# Fitting a helical minibinder to a DUF2147 protein

How can a helix cover exposed hydrophobic side chains while accommodating the charged groups beside them? This is the problem posed by a DUF2147 domain-containing protein from Sphingomonadales, where valine, leucine, isoleucine and phenylalanine share a surface with arginine, lysine and aspartate. Every structure here, like every gain, loss or lack of effect, is computed rather than measured.

Target sequence: MKGKAMLAAFAAAMTMLAPAAYAGGDAGPASGSAWRNPSNSVHIRLTPCGADRMCGTVIWASDKAKADARRGGTDQLIGANLFHEFRRVAPDEYKGRVFVPDINRTFSGQMKVQGDSLIGKGCVLAGLICKQQVWKRIS

Starting binder: PPASREAVARVLAILRPRLFRFAGSPRLFFRLGEVLEELLRRYAEGEITAEEVRRLFDEAAEEYVREEQ

Structure prediction before any mutation:
Amino acid sequence: MKGKAMLAAFAAAMTMLAPAAYAGGDAGPASGSAWRNPSNSVHIRLTPCGADRMCGTVIWASDKAKADARRGGTDQLIGANLFHEFRRVAPDEYKGRVFVPDINRTFSGQMKVQGDSLIGKGCVLAGLICKQQVWKRIS
Amino acid sequence: PPASREAVARVLAILRPRLFRFAGSPRLFFRLGEVLEELLRRYAEGEITAEEVRRLFDEAAEEYVREEQ
Repeated sequence: MKGKAMLAAFAAAMTMLAPAAYAGGDAGPASGSAWRNPSNSVHIRLTPCGADRMCGTVIWASDKAKADARRGGTDQLIGANLFHEFRRVAPDEYKGRVFVPDINRTFSGQMKVQGDSLIGKGCVLAGLICKQQVWKRIS
Repeated sequence: PPASREAVARVLAILRPRLFRFAGSPRLFFRLGEVLEELLRRYAEGEITAEEVRRLFDEAAEEYVREEQ
């Protein structure tokens, strides 16, 4: 009761909460939604990619992003899964693998959805050190 | 001799800001993150000292920066 009010103040972007699919603000990463990274050099679409798994697949990238990926060993950035096989671990939180095209390698990752923001993290040291990016919804 | 969990955490805390110096380059950040992971594994197993972790990390960072040229 009072704790719900404190939760609402803390997690303004955490608008809904069921472990299953739902239609509120926390349903923002539903299949088909599209997102852009901070520099607007890569766009992804969230799609199912296995039983109970979700991927973020590159649907557009700038020429510079494609060149940087190619230099790092990723010849086809369009169609690559930057967020790979994410599983829901909390109402607004997913864990999976993040693909870093610029070195053609994957790392442990986290994804949290807060309204029109998708907070993606790529981590080293089994999740102990993470680099964050905040993606914005474009559809 | 193997290092305690607290000792590993202390070394990590020292190296964390050094790694984040490269946060502006995903290539450098994640490559050096993998280096740090391996160095901390070797430290935890007693193969190298905390001073060697720091030195080897700095040497790798200098080499990788030079490669990015």

The binder has 69 residues in three helices. Helix 1 lies against target Leu128 and Ile129, helix 2 crosses the target's strands and adjoining loops, and helix 3 reaches target Arg71. Each candidate is made from, and compared with, the best design so far, called the working design.

## Glu68→Ala

Binder Glu68, in helix 3, forms a salt bridge with target Arg71. Shortening it to alanine is predicted to be tolerated, without gain, so the working design stays the same. Ala68 makes no lasting contact, which suggests that the bridge contributes little.

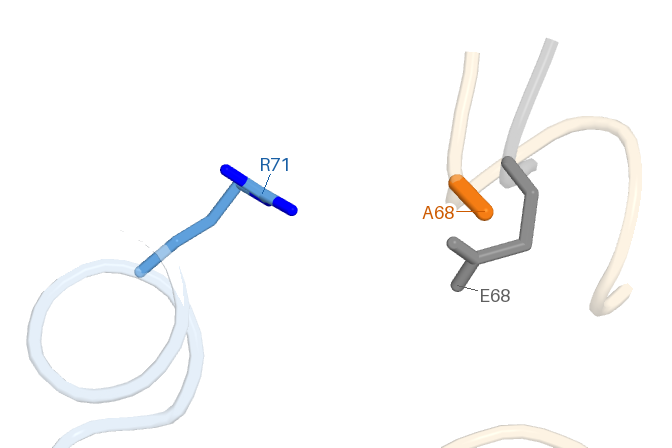
Glu68→Ala beside target Arg71, with the old side chain gray, the new one orange and target residues blue. The close-ups each come from a single predicted structure, whose polar contacts are dashed; some don't hold up in repeat predictions, and the text doesn't count them.

## Phe29→Asp

Aspartate replaces Phe29, a helix 2 ring resting on target Lys131. This candidate is expected to be a much weaker binder and is discarded. It cannot be placed reliably on the target; losing a broad nonpolar surface probably outweighs any attraction to the lysine.

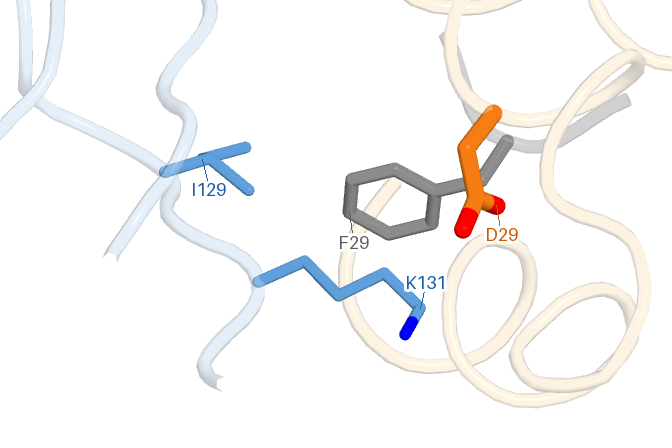
Phe29→Asp, laid onto the earlier design's pose, with target Ile129 and Lys131.

## Gly33→Leu

Gly33, in helix 2, only grazes target Val124. Leucine here is predicted to be severely damaging, and glycine stays. No dependable bound arrangement emerges, perhaps because the helix passes too close to the strand to admit a bulky side chain.

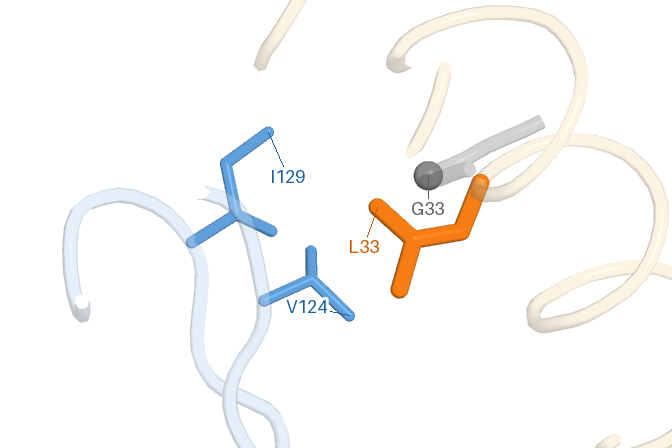
Gly33→Leu with target Val124 and Ile129.

## Phe30→Tyr

Phe30, in helix 2, sits among target Val100, Phe107, Gly122, Val124 and Lys131. The change to tyrosine is predicted to improve binding and enters the working design. Tyr30 keeps these contacts and adds a hydrogen bond to the target's Gly122 backbone. The hydroxyl plausibly helps by finding a polar partner without sacrificing ring packing.

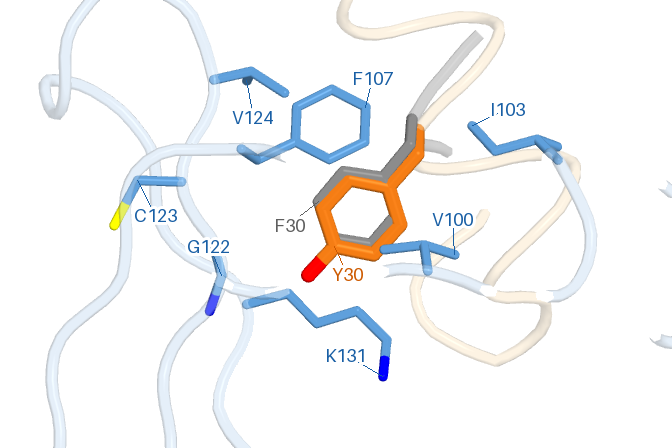
Phe30→Tyr amid target Val100, Phe107, Gly122, Val124 and Lys131.

## Arg5→Pro

Proline replaces Arg5, which lies in helix 1 and has no persistent target partner. Predicted binding is essentially unchanged, so arginine remains. Pro5 likewise stays out of the interface. Proline often disrupts helices, but is probably accommodated so near the start of one.

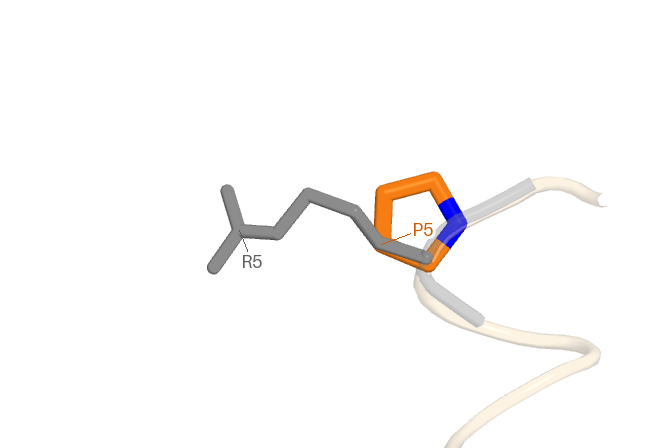
Arg5→Pro, with no target residue near enough to draw.

## Glu37→Ile

Glu37, in helix 2, leans on target Leu125. Isoleucine in its place is expected to hurt and is not kept. Ile37 still meets that leucine, but neighboring binder Leu36 loses contact with it. Branching close to the backbone may disturb the local fit despite the added hydrophobicity.

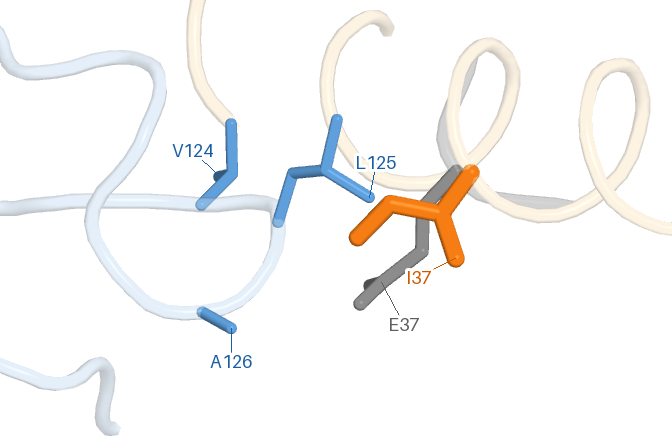
Glu37→Ile with target Val124, Leu125 and Ala126.

## Leu12→Trp

Tryptophan replaces Leu12, a helix 1 residue touching target Ile129. The change is predicted to impair binding greatly and is rejected. The candidate's position on the target is uncertain, though a large, rigid indole may simply not fit here.

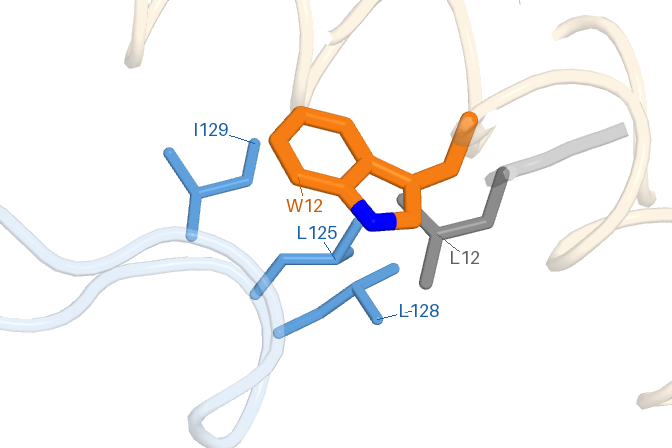
Leu12→Trp with target Leu125, Leu128 and Ile129.

## Arg27→Asn

Arg27, in helix 2, lies against target Ile103 and hydrogen-bonds to the backbone of target Asp102. With asparagine, the candidate is expected to be a weaker binder, so arginine stays. Asn27 touches both residues but lacks the hydrogen bond. Either that loss or its smaller packing surface could be responsible.

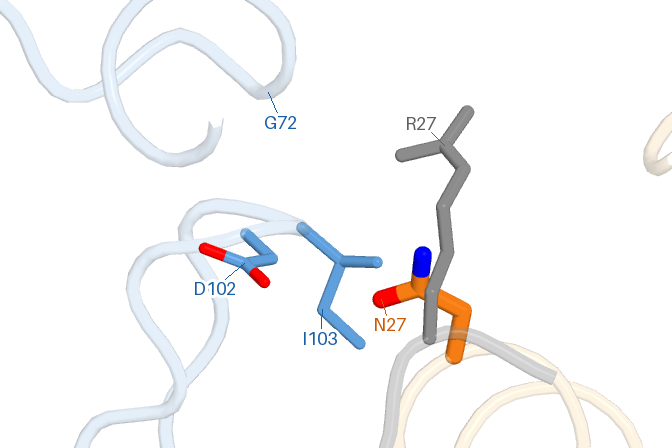
Arg27→Asn with target Gly72, Asp102 and Ile103.

## Phe20→Met

Phe20, in helix 1, presses against target Ile129. Methionine is predicted to be advantageous and is carried forward. Met20 only brushes target Ile129 and Cys130, but binder Phe29 gains contacts with both and with target Val124. The benefit therefore seems indirect: a slimmer, flexible side chain may let another residue settle more closely.

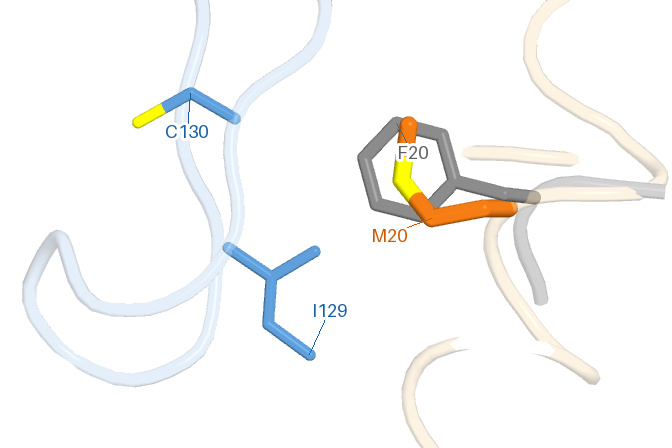
Phe20→Met with target Ile129 and Cys130.

## Ala60→Ser

Serine replaces Ala60, a helix 3 residue with no sustained target contact. The predicted effect is neutral, and alanine is retained. Ser60 also finds no partner. Binder Arg27 gains packing against target Asp102, apparently to little effect.

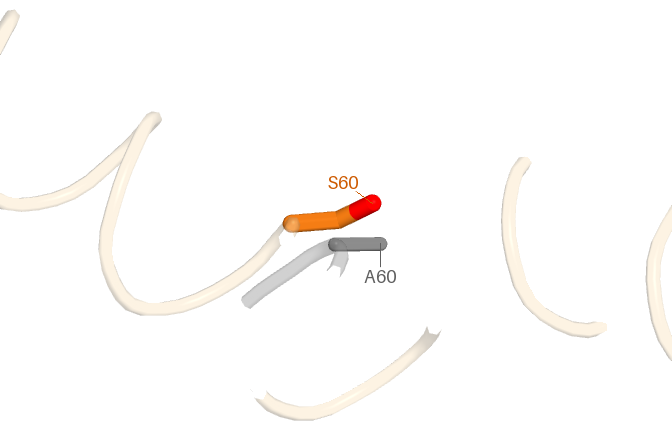
Ala60→Ser, with no target residue close enough to show.

## Leu12→Met

Binder Leu12, still against target Ile129, now becomes methionine. This is predicted to be tolerated but no better, so leucine remains. Met12 contacts target Leu125 and Leu128 instead, probably trading one hydrophobic fit for a comparable one.

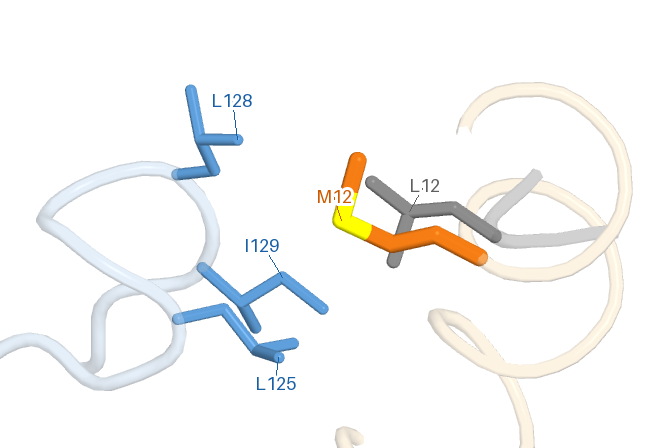
Leu12→Met with target Leu125, Leu128 and Ile129.

## Tyr30→Glu

Glutamate replaces binder Tyr30, whose ring meets target Val100, Phe107, Gly122, Val124 and Lys131. The change is expected to hurt badly and is dropped. No trustworthy complex results. The likely costs are losing the ring and bringing a carboxylate into largely nonpolar surroundings.

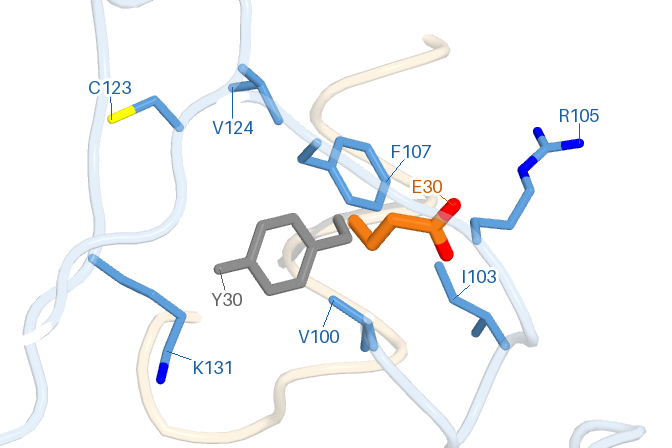
Tyr30→Glu, laid onto the earlier design's pose, with target Val100, Phe107, Val124 and Lys131.

## Pro26→Asp

Pro26, early in helix 2, makes only glancing contact with target Val100 and Lys131. The aspartate candidate is expected to be a stronger binder and becomes the working design. Asp26 rests against the valine and forms a salt bridge with the lysine. The gain probably comes from pairing charges at a position with little packing to lose.

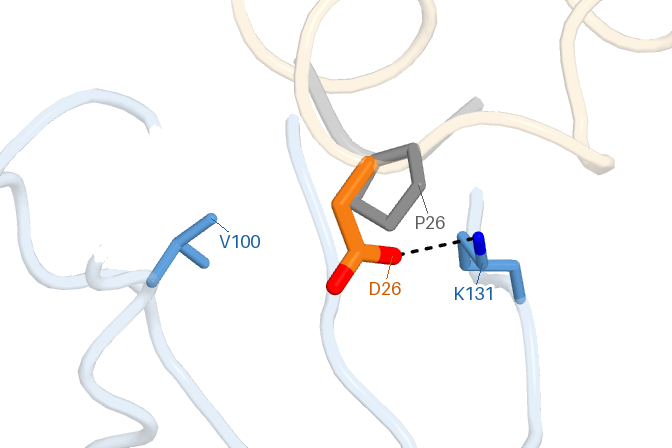
Pro26→Asp with target Val100 and Lys131.

## Tyr30→Ile

Binder Tyr30 spans target Val100 and Phe107 as well as Gly122, Val124 and Lys131. Isoleucine is predicted to be highly damaging, so tyrosine stays. Ile30 keeps the first pair and adds target Ile103, but loses the rest. Binder Glu34 also leaves target Phe107, while binder Ala23 gains contact with target Lys131. A short, branched side chain apparently cannot match the ring's reach.

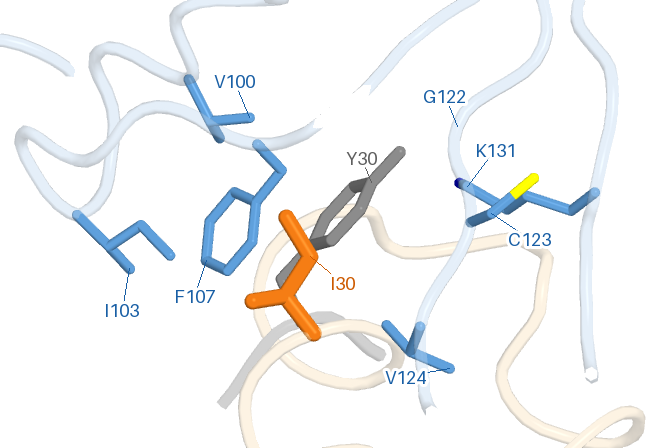
Tyr30→Ile amid target Val100, Ile103, Phe107, Gly122, Val124 and Lys131.

## Arg27→Tyr

Binder Arg27 now touches target Asp102 and Ile103, hydrogen-bonds to the former's backbone, and lies near the like charge of target Arg71. Tyrosine is expected neither to help nor to hurt, and is not adopted. Tyr27 retains only the Ile103 contact. The hydrogen bond thus seems dispensable, and asparagine may have fared worse because it offers less packing surface.

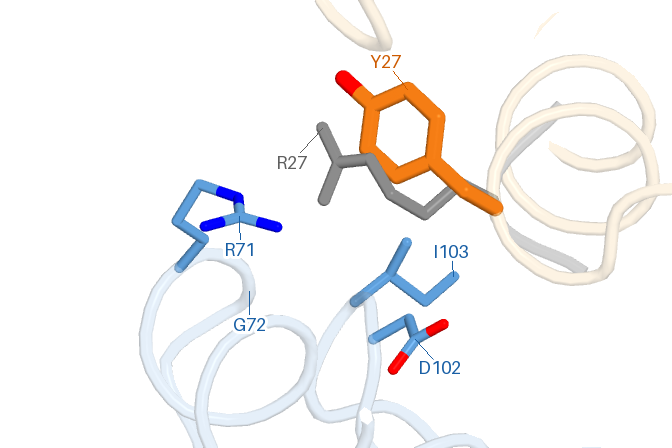
Arg27→Tyr with target Arg71, Asp102 and Ile103.

## Glu34→Arg

Glu34, in helix 2, forms a salt bridge with target Arg105 and touches target Phe107. Reversing its charge with arginine is predicted to be tolerated, without benefit, so glutamate remains. Arg34 lies against both residues despite the like charges, while binder Phe29 loses target Val124 and Cys130. These contacts do not readily explain the neutral result.

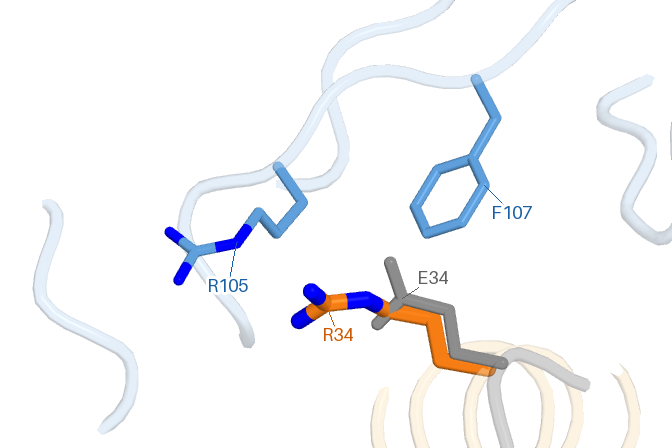
Glu34→Arg with target Arg105 and Phe107.

## Glu68→Asp

Binder Glu68, paired with target Arg71, is shortened to aspartate. Predicted binding stays about level, leaving the working design unaltered. The salt bridge survives, and the backbone of binder Glu67 gains a hydrogen bond to the same arginine. As with alanine, interactions here seem to matter little.

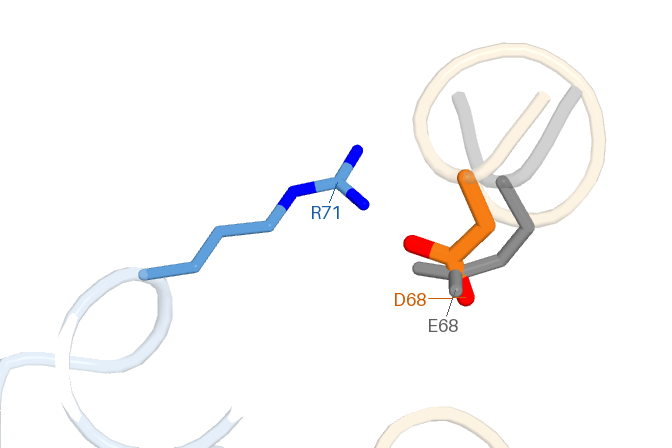
Glu68→Asp with target Arg71.

## Phe29→Ile

Isoleucine replaces binder Phe29, which now covers target Val124, Ile129, Cys130 and Lys131. The change is predicted to impair binding sharply and is set aside. No reliable placement is found. Since aspartate also fares poorly, the ring's size and flat shape probably matter beyond its hydrophobicity.

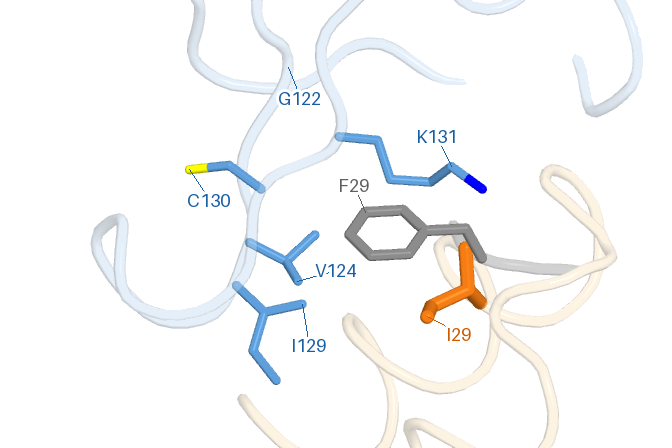
Phe29→Ile with target Val124, Ile129, Cys130 and Lys131.

## The resulting design

The best design combines Phe30→Tyr, Phe20→Met and Pro26→Asp. It is expected to be a much stronger binder than the starting design, and its interface is modelled with confidence. The hydrogen bond from binder Tyr30 to target Gly122 does not persist in this model, so that explanation for tyrosine's advantage remains tentative.

Final binder: PPASREAVARVLAILRPRLMRFAGSDRLFYRLGEVLEELLRRYAEGEITAEEVRRLFDEAAEEYVREEQ

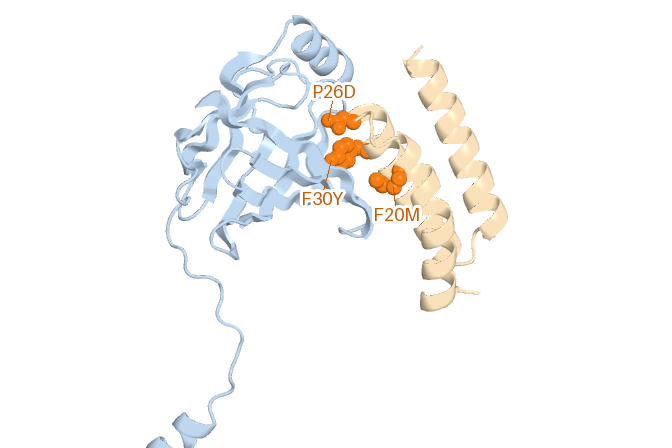
The final complex, with the target pale blue, the binder pale orange and side chains that differ from the start as orange spheres.

## What this target wants from a binder

The predictions favor an interface carried by aromatic rings on helix 2: phenylalanine at binder position 29 and tyrosine at 30, spread over the target's strands around Val124 and Lys131. Nearby, they favor glycine at 33, aspartate at 26 to pair with target Lys131, and a large side chain, arginine or tyrosine, at 27 against target Ile103. On helix 1, they favor leucine or methionine at 12 and methionine over phenylalanine at 20. The salt bridges from binder positions 34 and 68 appear optional.

The predictions argue most strongly against replacing either ring with an acidic residue or isoleucine, and against added bulk such as leucine at 33 or tryptophan at 12. They also disfavor asparagine at 27 and isoleucine at 37. Across this site, they reward a matching shape more consistently than added hydrophobicity.